Side-chain swaps in a minibinder against a PadR family regulator

The target was a PadR family transcriptional regulator from Bacillota.

Target sequence: MTVDKSLLAGSTTMLVLKLLDGQDMYGYQMIEELARRSERAFALKTGTLYPLLHSLEEKELIRSYEKDEGAARPRRYYHLECKGQHLLREKEVEWATFTTAVDRVLKGGVCLGSA

Starting binder: SRLRRFERMMRFLRRLIREGEVRKAEMHFEGFSNEWEAKGLLTPAMRRQVLAMHHALKRAAAQ

Folding the sequences together gives this model.
Amino acid sequence: MTVDKSLLAGSTTMLVLKLLDGQDMYGYQMIEELARRSERAFALKTGTLYPLLHSLEEKELIRSYEKDEGAARPRRYYHLECKGQHLLREKEVEWATFTTAVDRVLKGGVCLGSA
Amino acid sequence: SRLRRFERMMRFLRRLIREGEVRKAEMHFEGFSNEWEAKGLLTPAMRRQVLAMHHALKRAAAQ
């Protein structure tokens, strides 16, 4: 089962920042890891990811550096900056609020037993 | 078919560089080279061309 593209688009920034939370990654690694963690529910394309990474770097939310690991060329790794960590936390709170609100509508009329 | 697709990408990147679209070329190249490396699609000759393109993009970005 795949997730509708519009739902993924609304979460893409948060998910990309989350992938970099606690470890640096190169772009294709992010695509593979997102697919793995979501059990293929999310299929992030290079044509979407790399312009987003450029935009995030321009906003100083992330930075990049090259690392020579024996591939045909040095790989570009991305690192989550402090500003990006703050944005990620904001997005996580926003997401929690959103999913709670959606849950209440979908379960509408169900009494949860507390105030 | 693999060689043809590889050469088409290299030609596309060289065109973007000639047109001054260096940032766009960098983005396409990063995605392509990482994917092909991960999938084991690069022959030794292709690896040399990827490295040459990396340096060509570095030179173009420095202008």
């Amino acid at each position: 089962m795949t997730v509708d593209k519009s739902l993924l688009a609304g979460s893409t920034t948060m998910l990309v920042l989350k992938l970099l939370d606690g470890q640096d990654m190169y772009g294709y690694q992010m695509i593979e890891e997102l697919a793995r963690r979501s059990e293929r529910a999310f299929a992030l394309k290079t044509g979407t990811l790399y312009p987003l990474l450029h935009s995030l770097e321009e906003k100083e939310l992330i930075r990049s550096y090259e690392k020579d690991e024996g591939a045909a060329r040095p790989r570009r790794y991305y690192h989550l900056e402090c500003k990006g960590q703050h944005l990620l936390r904001e997005k996580e709170v926003e997401w929690a609020t959103f999913t709670t609100a959606v849950d209440r509508v979908l379960k509408g009329g169900v009494c949860l037993g507390s105030a | 078919s693999r060689l043809r697709r590889f050469e088409r990408m290299m030609r596309f990147l060289r065109r973007l560089i000639r047109e001054g679209e260096v940032r766009k070329a960098e983005m396409h190249f990063e995605g392509f080279s990482n994917e092909w490396e991960a999938k084991g699609l690069l022959t030794p000759a292709m690896r040399r061309q990827v490295l040459a393109m990396h340096h060509a993009l570095k030179r173009a970005a420095a202008q």

Binding was never measured; all structures and outcomes here are computed predictions.

Round 1 applied F29I/A38S/L51F to the starting binder, the first parent. Phe29 had packed on target Arg73 and Ala38 on target Tyr28, while Leu51 grazed target Ala72. The parent was predicted to remain the better binder by far. Ile29 still met Arg73 and Phe51 still grazed Ala72, but Ser38 hardly reached Tyr28, and binder Glu30 lost its hold on target Tyr78. No single swap could be blamed.

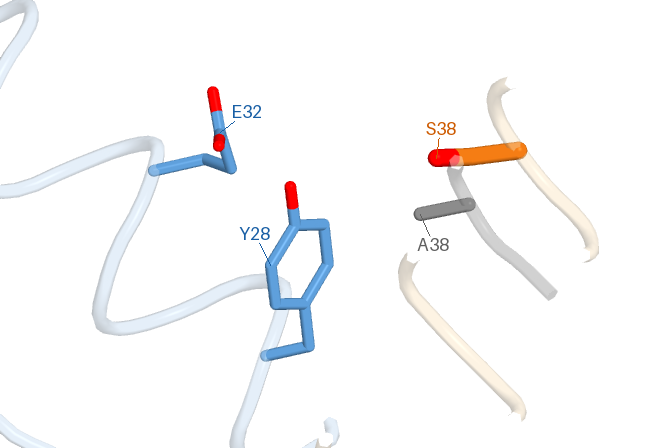
A38S near target Tyr28 and Glu32, with the old side chain gray, the new one orange and target residues blue. The close-ups each come from a single predicted structure, whose polar contacts are dashed; the description keeps to bonds found in a majority of the models.

Round 2 tried M27I in the second helix, where methionine lay against target Tyr50, Pro51 and His54. With this swap, the modelled interaction strengthened, and the variant became the parent. Isoleucine covered the same rings, perhaps at less cost in flexibility. Target His54 also changed hydrogen-bond partners, from binder Arg23 to Glu30.

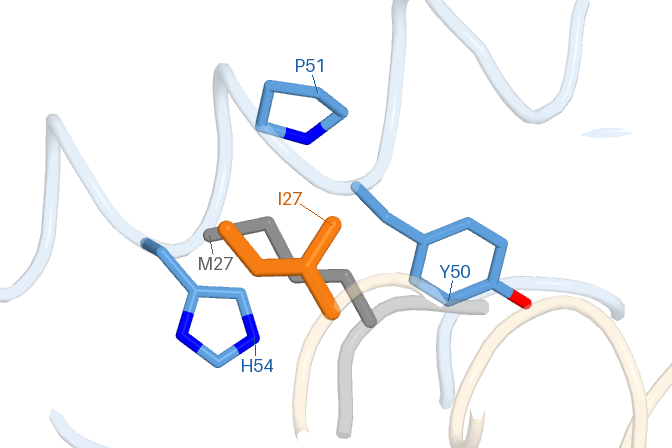
M27I beside target Tyr50, Pro51 and His54.

Round 3 tried K58A, replacing a third-helix lysine that formed a salt bridge with target Glu66. The variant was predicted to bind much more loosely and was dropped. Alanine made no lasting contact, and binder Glu30 and Asn34 lost their hydrogen bonds to target His54 and Tyr50, respectively. The charge pair probably anchored this end of the helix.

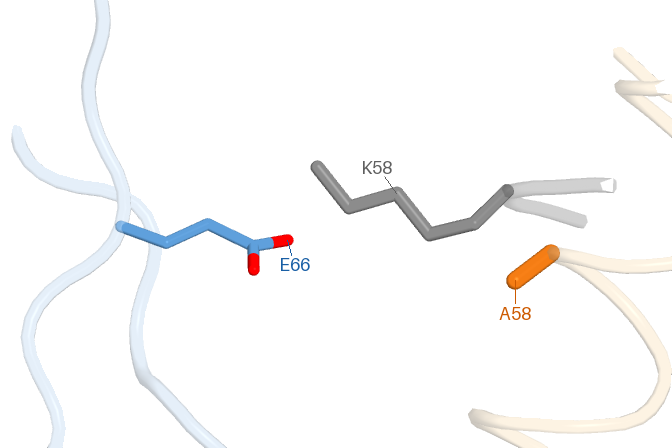
K58A with target Glu66.

Round 4 combined L3E/R23T/S33T. Leu3, in the first helix, had no stable target contact, Arg23 now paired with target Glu58, and Ser33 only brushed target Arg73. The computed effect on binding was favorable, and all three swaps were carried forward. Glu3 stayed clear of the target, Thr23 packed on target His54, and Thr33 hydrogen-bonded to Arg73. Binder Asn34 and the Glu30 backbone also gained bonds to Arg73, while binder His54 gave up its own. This new grip on the arginine may have outweighed the lost salt bridge, though the swaps were not separated.

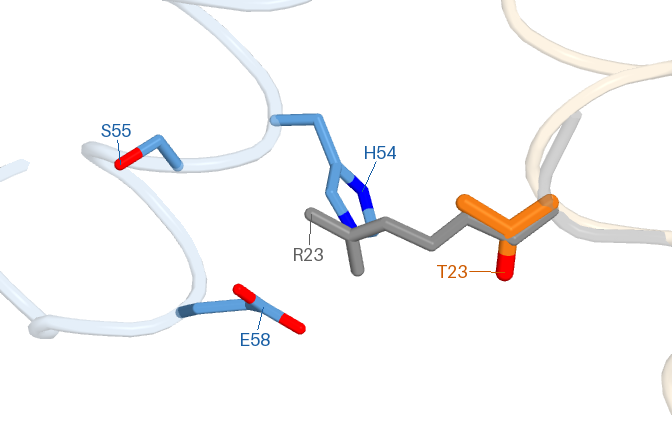
R23T near target His54, Ser55 and Glu58.

Round 5 tried E37S. The glutamate had rested on Ala71 and hydrogen-bonded to the Ala72 backbone, both in a target loop. Relative to the parent, the swap was predicted to disfavor complex formation strongly, and it was discarded. Serine made no persistent contact, and the bonds from binder Glu30, Thr33 and Asn34 to target Arg73 vanished. It was probably too short to support the loop.

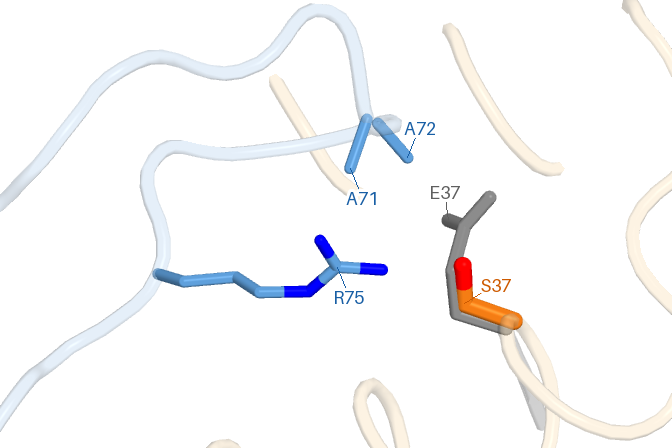
E37S facing target Ala71, Ala72 and Arg75.

Round 6 combined N34R/A38L/H54R. Asn34 had packed on target Tyr28 and hydrogen-bonded to Tyr50 and Arg73, Ala38 also met Tyr28, and binder His54 lay on target Arg73 and Pro74. The prediction left the parent far ahead as a binder. The variant could not be placed reliably, so its contacts were unknown. Added bulk, or new positive charges beside Arg73, could have been responsible.

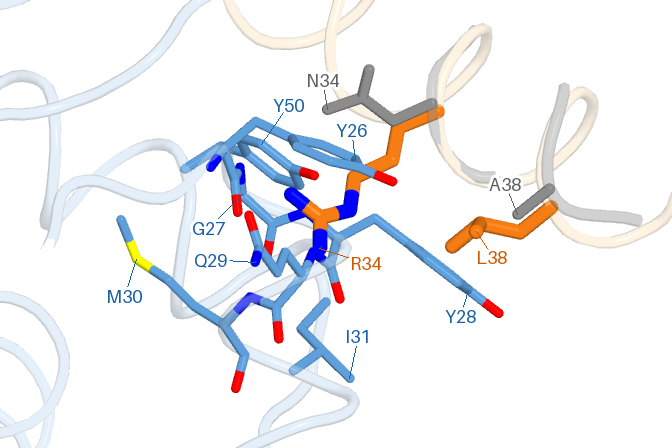
N34R and A38L near target Tyr26, Tyr28 and Tyr50, with the variant overlaid on the parent's pose.

Round 7 took L51F alone, at the third-helix leucine that skimmed target Ala72. The predicted interaction weakened, and the parent stayed. Phenylalanine made no closer contact, while binder Glu30, Thr33 and Asn34 lost their hydrogen bonds to target Arg73. The larger ring may have shifted the helices against the loop.

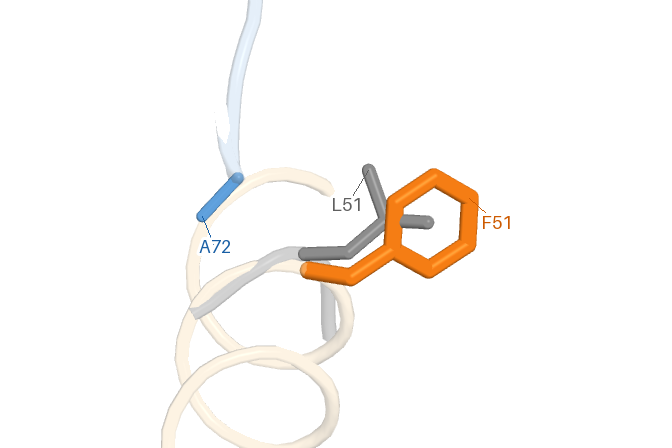
L51F next to target Ala72.

Round 8 tried K39V at a second-helix lysine that only just reached target Tyr28. The variant was expected to bind far more loosely and was set aside. Valine's contact was equally marginal, yet binder Glu30 and Asn34 let go of target Arg73. The local contacts did not explain this, although valine's poor fit in helices might have contributed.

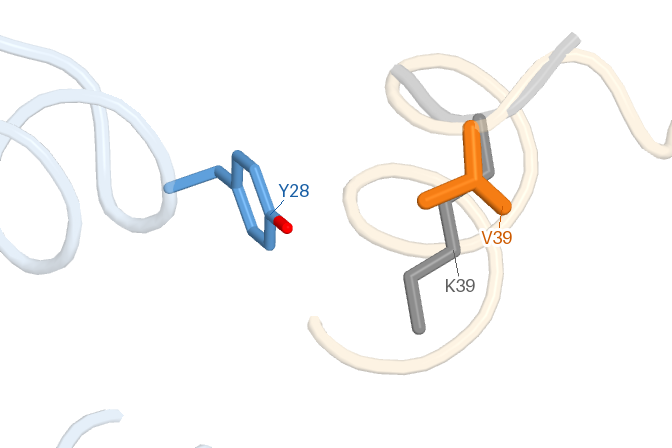
K39V near target Tyr28.

Round 9 combined R47K/V50R/L51K in the third helix. Arg47 had hydrogen-bonded to the target Gly70 backbone and packed on Ala72, Val50 touched Ala72 and Arg73, and Leu51 grazed Ala72. The modelled effect on binding was highly unfavorable, so none was kept. No trustworthy complex emerged. Replacing nonpolar side chains with positive ones near target Arg73 plausibly spoiled the fit.

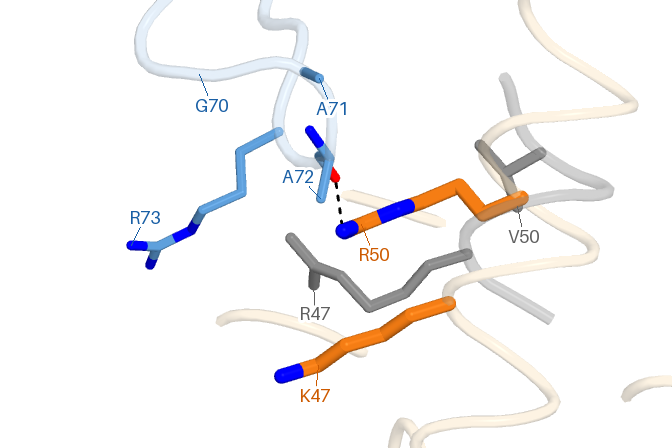
V50R and R47K along target Gly70, Ala71, Ala72 and Arg73.

Round 10 combined T23H/E35Y/A38F. Thr23 had sat against target His54, and Glu35 and Ala38 against target Tyr28. Compared with the parent, the set appeared in the model to disfavor complex formation sharply, and it was rejected. Each new ring kept its predecessor's partner, but binder Glu30 and Asn34 lost their bonds to target Arg73. The combined bulk may have displaced the second helix.

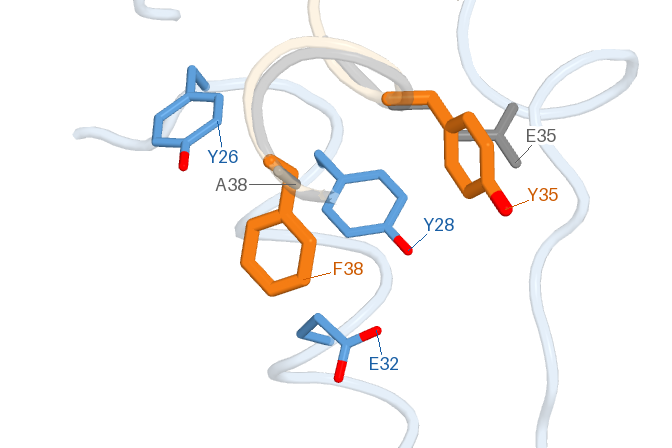
A38F and E35Y near target Tyr26, Tyr28 and Glu32.

Round 11 tried N34D, at the asparagine that touched target Tyr28 and hydrogen-bonded to Tyr50 and Arg73. The variant was predicted to outperform the parent as a binder and replaced it. Aspartate kept the Tyr50 bond, packed among Tyr26, Tyr28 and Tyr50, and formed a salt bridge with Arg73. Binder Glu30 also paired with target Arg76, and binder Glu35 reached target Thr46. A negative charge in nearly the same shape likely suited this arginine-rich surface.

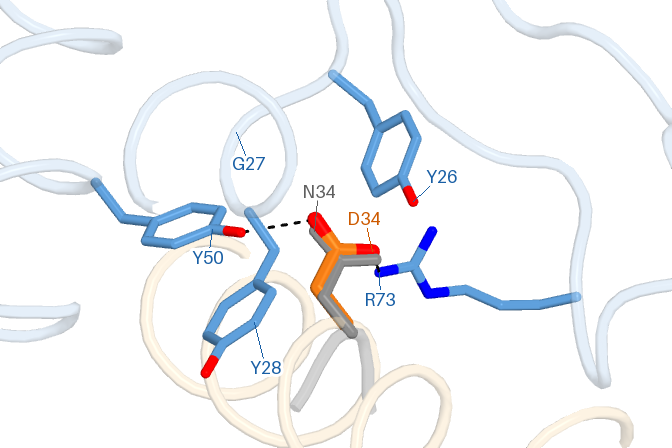
N34D among target Tyr26, Tyr28, Tyr50 and Arg73.

Round 12 combined T23N/F29D/R47I. Thr23 had met target His54, Phe29 lay on target Arg73, and Arg47 held the target loop at Gly70 and Ala72. The computed interaction weakened greatly, and the parent stood. The variant's placement was too uncertain to assign contacts. Losing the aromatic cover on Arg73 or the bond to Gly70 might have mattered, but neither was tested alone.

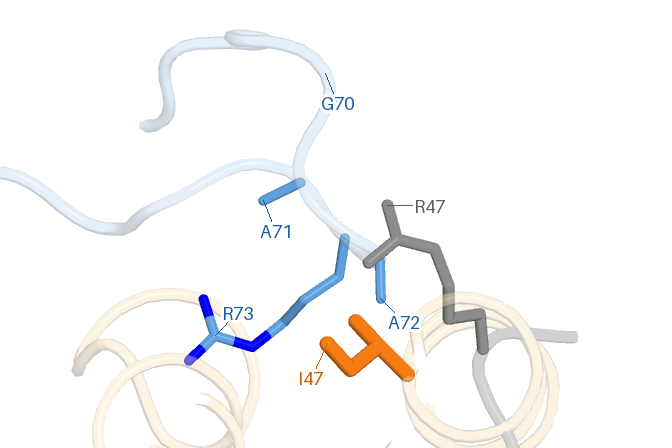
R47I near target Gly70 through Arg73, with the variant superimposed on the parent's pose.

Round 13 tried L42Q in a binder loop, where leucine brushed target Ala72. The variant was predicted to bind about as before and was not kept. Glutamine stayed just as peripheral, which probably explained the tolerance. Binder Asp34 lost its packing on target Tyr28, and binder Glu37 its bond to the Ala72 backbone, at no evident cost.

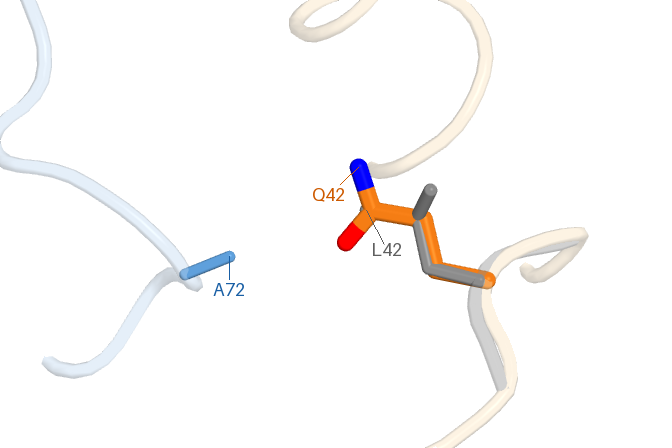
L42Q beside target Ala72.

Round 14 tried E35I, where glutamate lay against target Tyr28 and Thr46. The predicted effect on binding was essentially null, and the parent was retained. Isoleucine touched the same residues, and binder Asp34 gained a hydrogen bond to the Tyr28 backbone. Position 35 seemed to contribute through packing rather than charge.

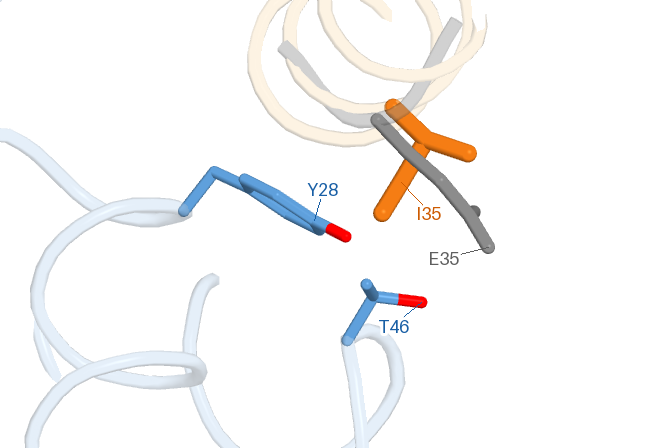
E35I against target Tyr28 and Thr46.

Round 15 combined I27L/E37I/A38V. Ile27 had covered target Tyr50, Pro51 and His54, Glu37 met target Ala71 and Ala72, and Ala38 touched target Tyr28. Against the parent, the swaps were predicted to disfavor complex formation heavily, and they were abandoned. None of the new residues held a contact, and the salt bridge from binder Asp34 to target Arg73 disappeared. Adjacent β-branched residues at 37 and 38 may have unsettled the helix, but the cause was not isolated.

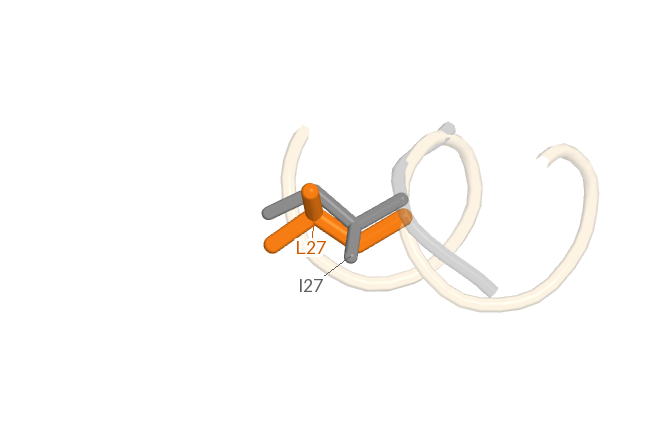
I27L with the old binder overlaid on the new pose and no target residue near enough to draw.

Round 16 tried E37L, again replacing the glutamate that packed on target Ala71 and bonded to the Ala72 backbone. The variant was predicted to roughly match the parent as a binder and was not adopted. Leucine kept the Ala71 packing without the hydrogen bond, while binder Arg47 lost its bond to target Gly70 and binder Glu35 its contact with target Thr46. Taken with serine's result, this suggested that reaching Ala71 mattered more than charge.

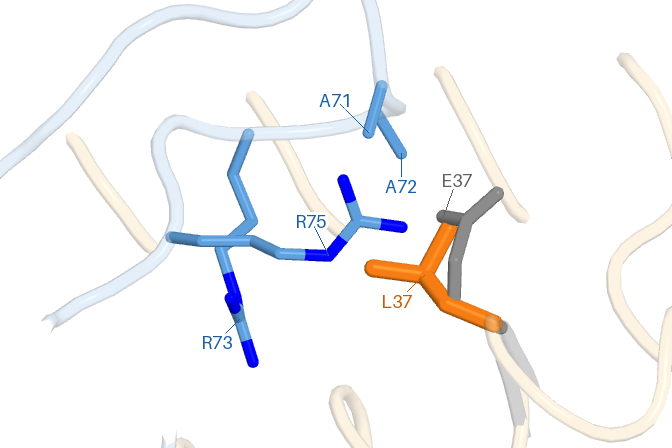
E37L facing target Ala71, Ala72, Arg73 and Arg75.

The best design was the round 11 variant, carrying L3E/R23T/M27I/S33T/N34D. It had a confidently modelled interface and was predicted to bind far better than the start.

Final binder: SRERRFERMMRFLRRLIREGEVTKAEIHFEGFTDEWEAKGLLTPAMRRQVLAMHHALKRAAAQ

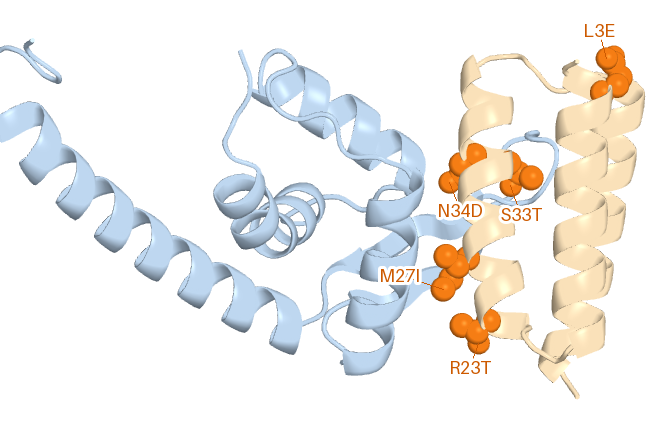
The whole final complex, with the target pale blue, the binder pale orange and side chains that differ from the start as orange spheres.

The predictions favored a binder whose second and third helices surrounded target Arg73. Aspartate at 34 supplied the countercharge, Thr33 and the Glu30 backbone supplied hydrogen bonds, and binder Phe29, Val50 and His54 packed against it. The Glu30 side chain also engaged target Arg76 and Tyr78. Beyond that center, the models favored isoleucine at 27 on target Tyr50, Pro51 and His54, lysine at 58 opposite target Glu66, and a side chain at 37 able to reach target Ala71, either glutamate or leucine. Binder Thr23 on target His54 and binder Arg47 at the Gly70 backbone completed the rim, while position 35 tolerated isoleucine and 42 glutamine.

The predictions argued against serine at 37, alanine at 58, valine at 39 and phenylalanine at 51, the last two despite their minimal target contact. Every variant that replaced binder Ala38 or added positive charge near target Arg73 also fared much worse, but those swaps always came with others, so these cautions were less certain.